# Side-chain replacements in a nanobody against a four helix bundle protein

The target is a four helix bundle protein from Bacteria candidate phyla.

Target sequence: MYNGPELNESINSFTDLNAWKKAHELVLDIYSVTKTFPREELFGLVSQMRRAGASVTSNIAEGFSRNSSKEKIQFYTTAKGSLTELQSQLMIGRDIGYMLSHNFDDLFKKSKVVHKLVNGLIKTSKSYVI

Starting nanobody, numbered sequentially rather than by an antibody scheme: QVQLQESGGGSVQAGGSLRLSCVASGSISSIKPMDWYRQAPGKQRELVAGINILRQTEYGDFVKGRFTISRDNAKNTVYLQMDSLKPEDTAVYYCAAFIRLRSGRYEDYWGHGTQVTVSS

Backbone model:
């Protein structure tokens, strides 16, 4: 590519959004880490964490596709709610002892990055209402 | 209220072995993950190894199969078997643990560290 790193490419798809890219990375890491959880949790904590993670990326993609700023804000806020749910579940995984320390620290740090990026989408969508 | 104490450090020639131990004592209900970190002078602390209650393990990339972490839950102890030691392994090694206290609170604890010195 050329060497102008801050010149953005046009946003043509939800996959161009930093919020989606970082949320997608987080979701894939959730799938990888939860493979190591006890089999008894397959339909418990594992299922819940994977559903919450997938909901973050899905709601970002849905919000991107909407033309109404009000609808965009609604989906992005739902994505943020799903992310908070995932953060609570990460703490459960840590506290019951299923997680290596590095995995918890890494995933929780990534979740905070996603949280900031989703807030940015909400803020941008709100500014468009004016 | 909880104390982590490392032991087993010292000086060894390159190619040699050391076994570190870390014992947790105090008002402990249960110990969750236990880890070994190291810090060489002028460098940032880095993960050496970690082990959870399921005995699943993780190692820093530099370990390359030379070290083995294990735990004895009955003794509240974590071990680091260090084989094929290199001069670049010279550092202070720290034990860390995430612990549920008898009060029900969860807290991170760190040991004081033990010096490992590997001569060429």
């Amino acid at each position: 590519m050329y060497n102008g790193p801050e010149l953005n490419e046009s946003i043509n798809s939800f996959t161009d959004l930093n919020a989606w890219k970082k949320a997608h990375e987080l979701v894939l890491d959730i799938y990888s880490v939860t493979k190591t959880f006890p089999r008894e949790e397959l339909f418990g904590l594992v299922s819940q964490m994977r559903r919450a993670g997938a909901s973050v990326t899905s709601n970002i993609a849905e919000g991107f596709s909407r033309n109404s700023s009000k609808e965009k804000i609604q989906f992005y806020t739902t994505a943020k709610g799903s992310l908070t749910e995932l953060q609570s579940q990460l703490m459960i995984g840590r506290d019951i002892g299923y997680m290596l320390s590095h995995n918890f620290d890494d995933l929780f740090k990534k979740s905070k990055v996603v949280h900031k990026l989703v807030n940015g989408l909400i803020k941008t969508s709100k500014s468009y209402v004016i | 209220q909880v104390q982590l104490q490392e032991s087993g450090g010292g000086s060894v020639q390159a190619g040699g072995s050391l076994r570190l131990s870390c014992v947790a004592s105090g008002s402990i209900s249960s110990i969750k993950p236990m880890d070994w970190y190291r810090q060489a002078p002028g460098k940032q602390r880095e993960l050496v190894a970690g082990i959870n209650i399921l005995r699943q393990t993780e190692y820093g990339d530099f370990v390359k199969g030379r070290f083995t972490i294990s735990r004895d839950n009955a003794k509240n102890t974590v071990y680091l078997q260090m084989d094929s030691l290199k001069p670049e392994d010279t550092a202070v090694y720290y034990c860390a643990a995430f612990i549920r206290l008898r009060s029900g609170r969860y807290e991170d604890y760190w040991g004081h560290g033990t010096q490992v010195t590997v001569s060429s």

All structures and binding changes here are computed predictions, not laboratory measurements.

## Round 1: proline 33 to glutamate, phenylalanine 98 to asparagine

The binder's Pro33, in CDR1, rests against target Ser101, and its Phe98, in CDR3, against target Arg94. What happens when both become polar?

Result: The pair is computed to be strongly unfavorable, with no reliable binding pose. Losing the ring against Arg94 may matter, but the replacements cannot be separated.

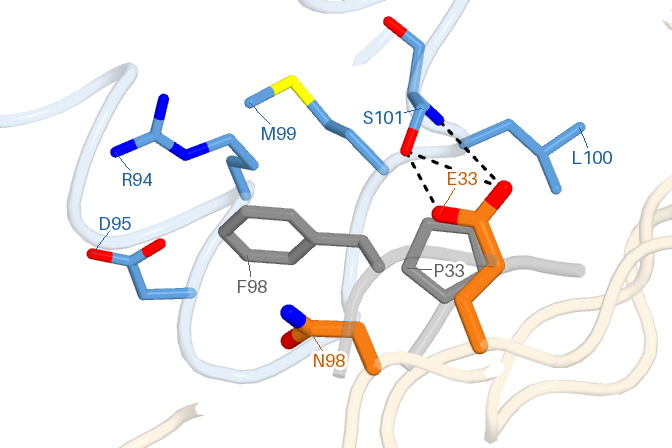
Proline 33 to glutamate and phenylalanine 98 to asparagine near target Arg94 and Ser101, with old side chains gray, new ones orange and target residues blue. The close-ups each come from a single predicted structure, whose polar contacts are dashed; the text goes by what most predictions agree on, which may be fewer bonds.

## Round 2: leucine 54 to arginine, tyrosine 106 to threonine

Leu54 in CDR2 lies against target Pro38 and Tyr98, while Tyr106 in CDR3 meets target Asp95. Can arginine and threonine do these jobs?

Result: Together they are computed to be highly unfavorable, and the nanobody finds no convincing placement. Charge may suit the nonpolar Pro38 and Tyr98 patch poorly, and threonine may fall short of Asp95.

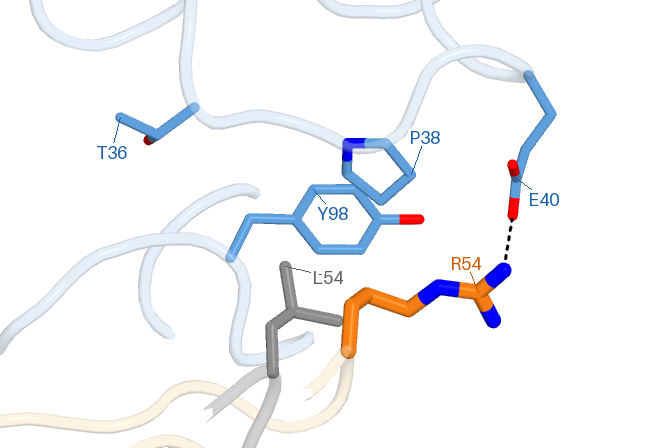
Leucine 54 to arginine beside target Pro38 and Tyr98.

## Round 3: asparagine 52 to histidine, isoleucine 53 to leucine

In CDR2, Asn52 hydrogen-bonds to the backbone of target Tyr98, and Ile53 leans on target Gly97. How do these modest changes of shape fare?

Result: They are computed to be very unfavorable, leaving the pose uncertain. Both residues lie against the target's main chain, where fit may need to be exact.

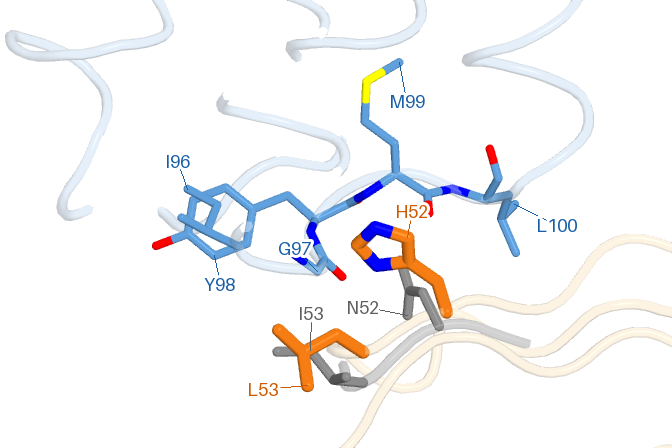
Asparagine 52 to histidine and isoleucine 53 to leucine, overlaid on the earlier pose near target Gly97 and Tyr98.

## Round 4: glutamate 58 to glycine, tyrosine 106 to phenylalanine

Glu58 in CDR2 contacts target Leu100 and His102, hydrogen-bonding to the latter, and Tyr106 sits against target Asp95. What follows from removing one's side chain and the other's hydroxyl?

Result: The combination is computed to be favorable and becomes the incumbent, the best design so far. Gly58 only grazes Leu100, while Phe106 keeps the Asp95 contact. The contacts do not explain the gain, though removing a charge from beside a leucine could help.

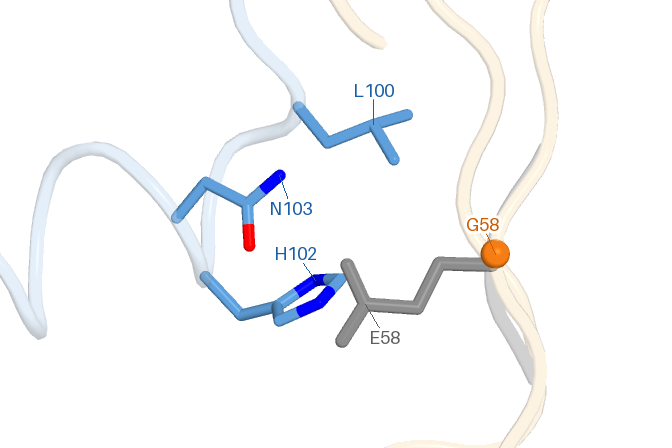
Glutamate 58 to glycine near target Leu100 and His102.

## Round 5: proline 33 to alanine, isoleucine 51 to tyrosine

Pro33 touches target Ser101, and Ile51 in CDR2 just brushes target Leu100. Can the first shrink while the second grows?

Result: This variant is computed to be strongly unfavorable and has no dependable pose. Position 51 usually points into a nanobody's own core, so tyrosine might distort CDR2, although alanine could also contribute.

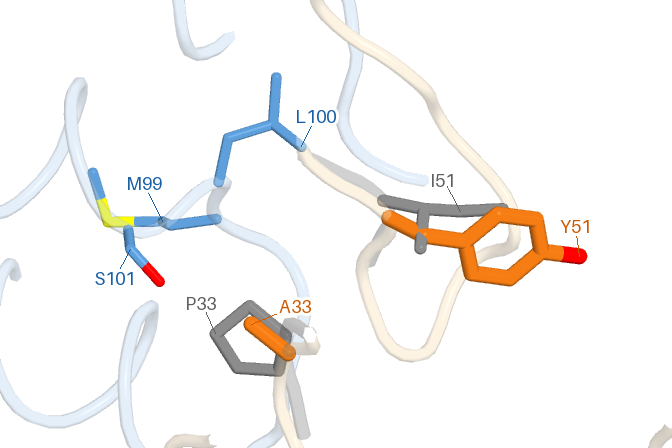
Proline 33 to alanine and isoleucine 51 to tyrosine, overlaid on the earlier pose near target Leu100 and Ser101.

## Round 6: phenylalanine 98 to arginine

The binder's Phe98 lies against the positively charged target Arg94. What does a second arginine do here?

Result: The replacement is computed to be favorable, and the new incumbent carries it. Arg98 still lies along Arg94 and adds a salt bridge to target Asp95. That pairing probably outweighs the repulsion between like charges, showing why a contact's neighbors matter too.

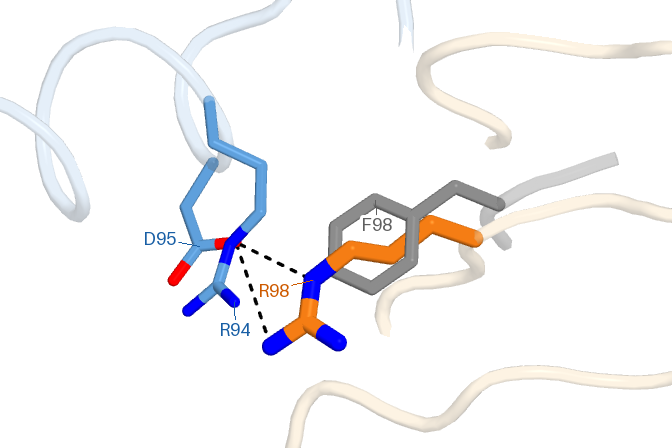
Phenylalanine 98 to arginine with target Arg94 and Asp95.

## Round 7: leucine 54 to tryptophan, phenylalanine 106 to leucine

Leu54 covers target Pro38 and Tyr98, and Phe106 meets target Asp95. Is it enough that both stay hydrophobic?

Result: The pair is computed to be highly unfavorable, and no trustworthy complex emerges. Shape probably matters as well: tryptophan may crowd its patch, or leucine may substitute poorly for a flat ring.

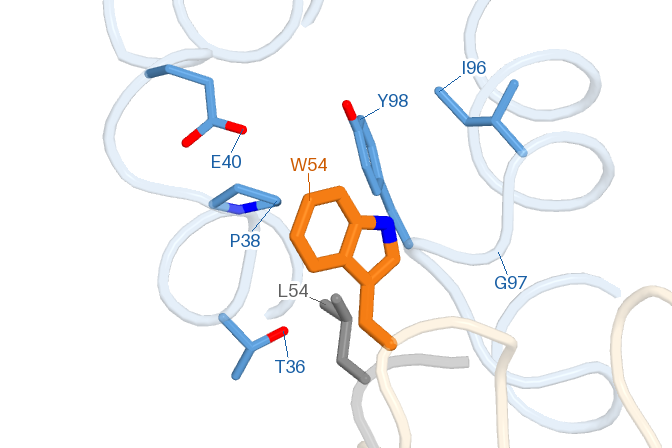
Leucine 54 to tryptophan beside target Pro38 and Tyr98.

## Round 8: glycine 50 to serine, phenylalanine 106 to tyrosine

Gly50 in CDR2 makes slight contact with target Leu100, and Phe106 rests on target Asp95. What does a hydroxyl at each position bring?

Result: The change is computed to be very unfavorable. Yet Ser50 gains a hydrogen bond to the backbone of target Ser101, and Tyr106 still meets Asp95. These contacts leave the loss unexplained; an added hydrogen bond is no guarantee of better predicted binding.

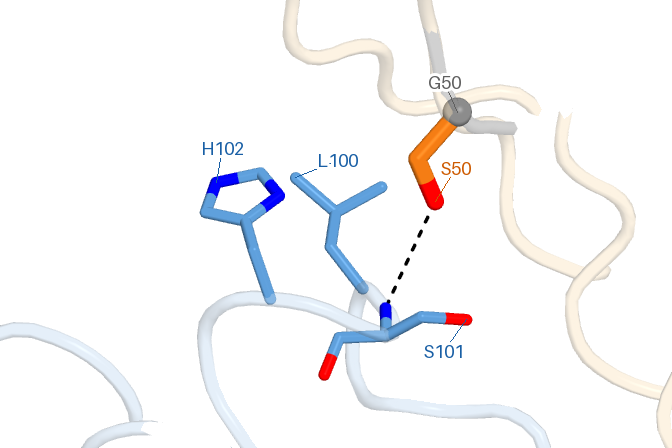
Glycine 50 to serine near target Leu100 and Ser101.

## Round 9: glycine 50 to proline, asparagine 52 to leucine

Gly50 skims target Leu100, while Asn52 bonds to the backbone of target Tyr98. How does CDR2 take two nonpolar replacements?

Result: They are computed to be strongly unfavorable, with no settled pose. Proline may strain the strand, and leucine's side chain cannot form the hydrogen bond.

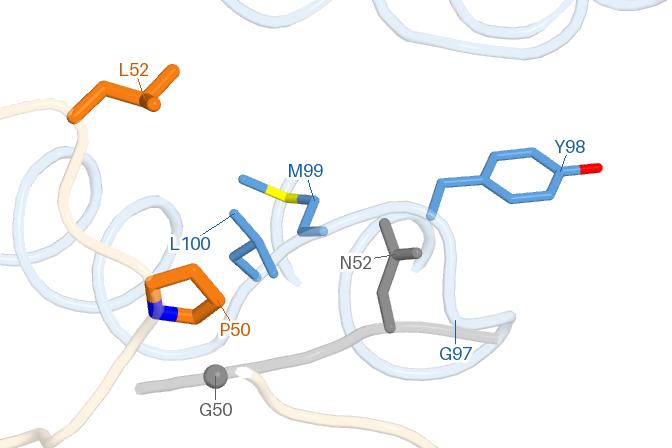
Glycine 50 to proline and asparagine 52 to leucine, overlaid on the earlier pose near target Tyr98 and Leu100.

## Round 10: proline 33 to glutamate, asparagine 52 to threonine

Pro33 contacts target Ser101, and Asn52 holds the backbone of target Tyr98. What do these two polar alternatives offer?

Result: The pair is computed to be roughly neutral, so the incumbent stays. Glu33 touches Leu100 and hydrogen-bonds to both the side chain and backbone of Ser101. Thr52 bonds to the Gly97 backbone and contacts Gly97 and Leu100, while binder Leu54 gains target Ile96 and Gly97.

Meanwhile, binder Lys32 and Ile53 lose Gly97, and binder Asp35 loses its bond to Ser101, so gains and losses plausibly cancel. Tolerance of Glu33 here also casts suspicion on Asn98 in round 1.

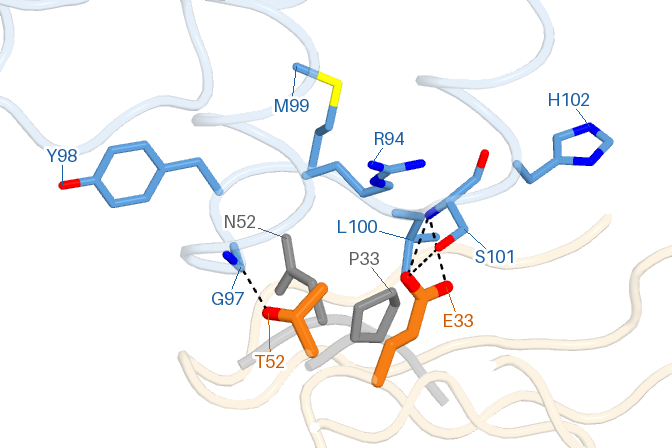
Proline 33 to glutamate and asparagine 52 to threonine near target Gly97, Leu100 and Ser101.

## Round 11: glutamine 56 to phenylalanine, phenylalanine 106 to tyrosine

Gln56 in CDR2 touches target Thr36 and hydrogen-bonds to its backbone, while Phe106 contacts target Asp95. What if the first becomes aromatic and the second regains its hydroxyl?

Result: This is computed to be highly unfavorable, and the placement becomes unreliable. Phenylalanine cannot reproduce the bond to Thr36, a plausible cause that is not tested alone.

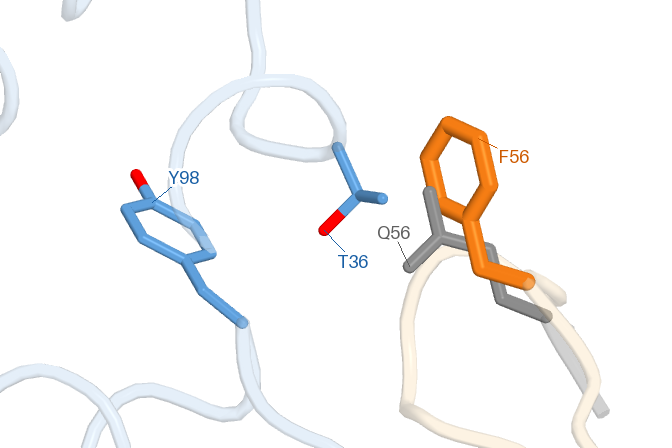
Glutamine 56 to phenylalanine beside target Thr36 and Tyr98.

## Round 12: phenylalanine 106 to tryptophan

Phe106 presents a single ring to target Asp95. How does a double ring compare?

Result: On its own, tryptophan is computed to be strongly unfavorable. It still touches Asp95, so the contacts give no explanation. Its bulk may disturb CDR3 near the salt bridge made by binder Arg98.

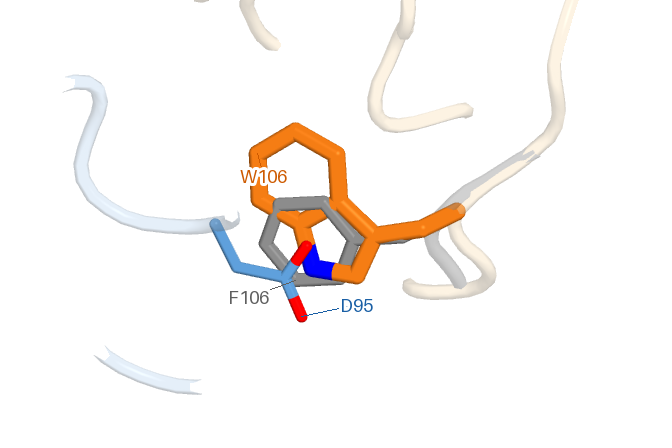
Phenylalanine 106 to tryptophan beside target Asp95.

## Round 13: asparagine 52 to isoleucine

Asn52 offers its amide to the backbone of target Tyr98, with target Leu100 nearby. Would a hydrophobic side chain suit this spot?

Result: Isoleucine is computed to be very unfavorable, with no credible pose. Since the similarly branched threonine is tolerated in round 10, albeit alongside Glu33, the position probably needs a small group that can hydrogen-bond.

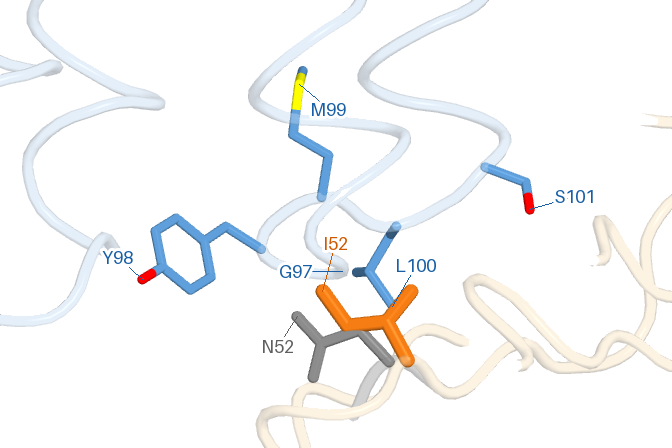
Asparagine 52 to isoleucine, overlaid on the earlier pose near target Tyr98 and Leu100.

## Round 14: proline 33 to valine, isoleucine 53 to valine

Pro33 sits against target Ser101 and Ile53 against target Gly97. What does valine do in both places?

Result: The two valines are computed to be favorable and pass into the incumbent. Val33 only lightly touches target Met99 and Ser101. Val53 keeps the Gly97 contact and adds a hydrogen bond between their backbones. A shorter side chain may let the main chains approach, though releasing the proline's constraint could also help.

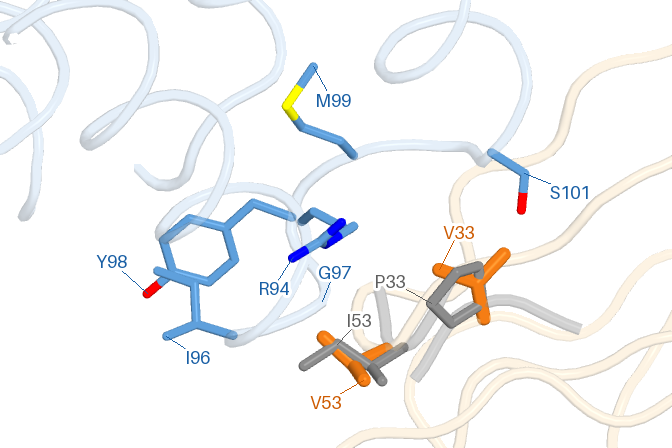
Proline 33 to valine and isoleucine 53 to valine near target Gly97, Met99 and Ser101.

## Round 15: glycine 50 to leucine, arginine 98 to tryptophan

Gly50 scarcely reaches target Leu100, while binder Arg98 lies along target Arg94 and pairs with Asp95. Can hydrophobic surface serve instead?

Result: The pair is computed to be highly unfavorable, yielding no reliable complex. Tryptophan cannot make the salt bridge, and leucine may need room that position 50 lacks.

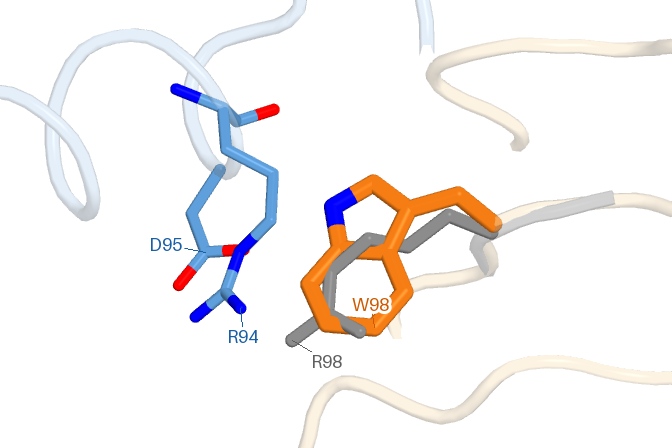
Arginine 98 to tryptophan, overlaid on the earlier pose near target Arg94 and Asp95.

## Round 16: lysine 32 to glycine, phenylalanine 106 to tyrosine

Lys32 in CDR1 contacts target Asp95 and Gly97, and Phe106 also meets Asp95. How much do the lysine side chain and an added hydroxyl matter?

Result: Together the replacements are computed to be about neutral, and the incumbent is kept. Gly32 makes no lasting target contact, while Tyr106 stays on Asp95. Unless the effects cancel, Lys32 contributes little and Tyr106 is acceptable, which points toward Ser50 and Phe56 as the problems in rounds 8 and 11.

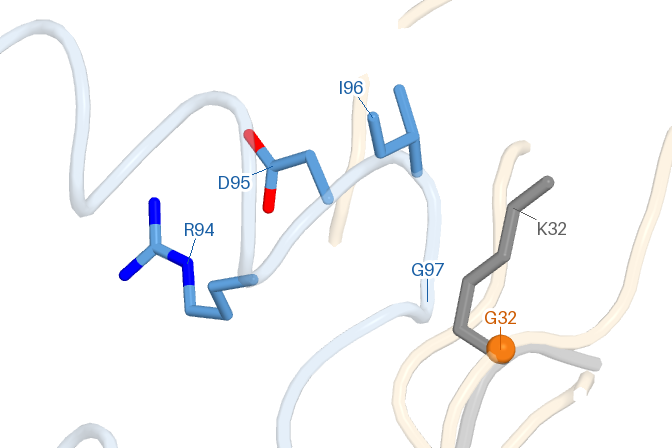
Lysine 32 to glycine near target Asp95 and Gly97.

## Round 17: asparagine 52 to tyrosine, glycine 58 to tryptophan

Asn52 bonds to the backbone of target Tyr98 and touches target Leu100, which Gly58 brushes. What happens with aromatic rings at both positions?

Result: The variant is computed to be strongly unfavorable, without a well-defined pose. The rings may crowd the target's loop, and tyrosine is probably too long to preserve the backbone bond.

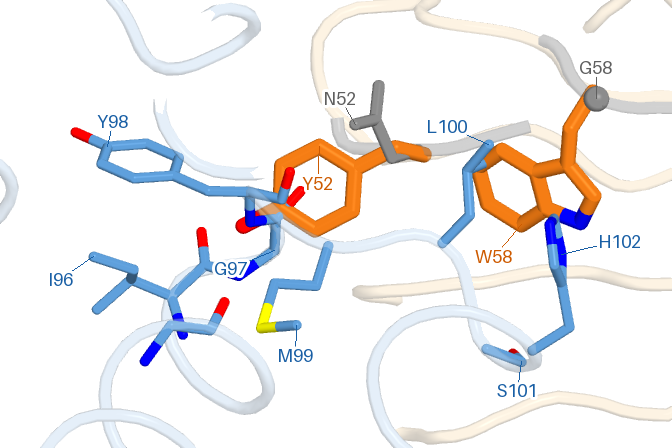
Asparagine 52 to tyrosine and glycine 58 to tryptophan, overlaid on the earlier pose near target Tyr98, Leu100 and His102.

## Round 18: asparagine 52 to arginine, leucine 54 to aspartate

Asn52 engages target Tyr98 and Leu100, and Leu54 lies on target Pro38 and Tyr98. How does this surface receive two charged residues?

Result: They are computed to be very unfavorable, and the pose is left in doubt. Arginine may be too long for its place, while aspartate would put charge against a largely nonpolar patch.

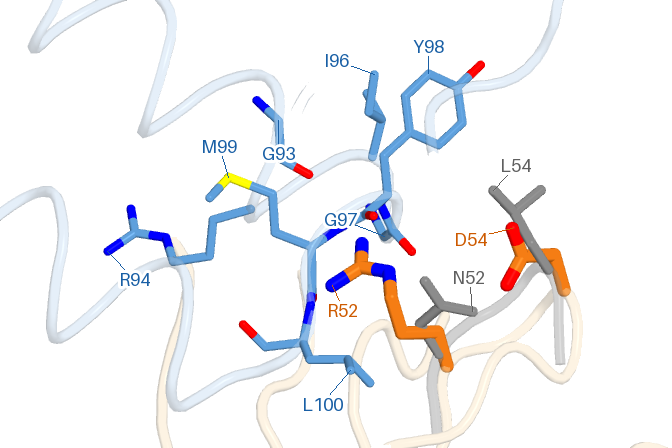
Asparagine 52 to arginine and leucine 54 to aspartate, overlaid on the earlier pose near target Gly97, Tyr98 and Leu100.

## The final design and what the target wants

The best design overall is the incumbent from round 14, carrying proline 33 to valine, isoleucine 53 to valine, glutamate 58 to glycine, phenylalanine 98 to arginine and tyrosine 106 to phenylalanine. Its predicted binding is far better than the start's, though the modelled interface is only moderately certain.

Final sequence: QVQLQESGGGSVQAGGSLRLSCVASGSISSIKVMDWYRQAPGKQRELVAGINVLRQTGYGDFVKGRFTISRDNAKNTVYLQMDSLKPEDTAVYYCAARIRLRSGRFEDYWGHGTQVTVSS

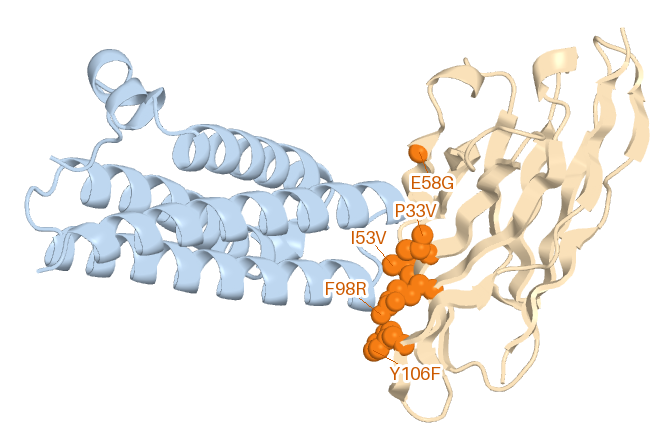
The whole final complex, with the target pale blue, the binder pale orange and side chains that differ from the start as orange spheres.

The predictions favor a CDR2 that fits closely against the target's loop from Gly97 to Leu100. That means a small hydrogen-bonding residue at binder position 52, and valine at 53 with its backbone bonded to Gly97, a gain seen together with Val33. Binder Leu54 covers target Pro38 and Tyr98, and Gln56 bonds to the backbone of target Thr36. Both are worth keeping, though their replacements are only tested in pairs.

At target Arg94 and Asp95, the predictions favor arginine at binder position 98, with phenylalanine or perhaps tyrosine at 106. Binder Asp35 and framework Leu47 complete the interface at target Ser101 and His102, but are never varied.

The clearest things to avoid, each computed to be strongly unfavorable alone, are isoleucine at binder position 52 and tryptophan at 106. Paired replacements also argue against any side chain at 50, charge at 54, and bulky rings along CDR2.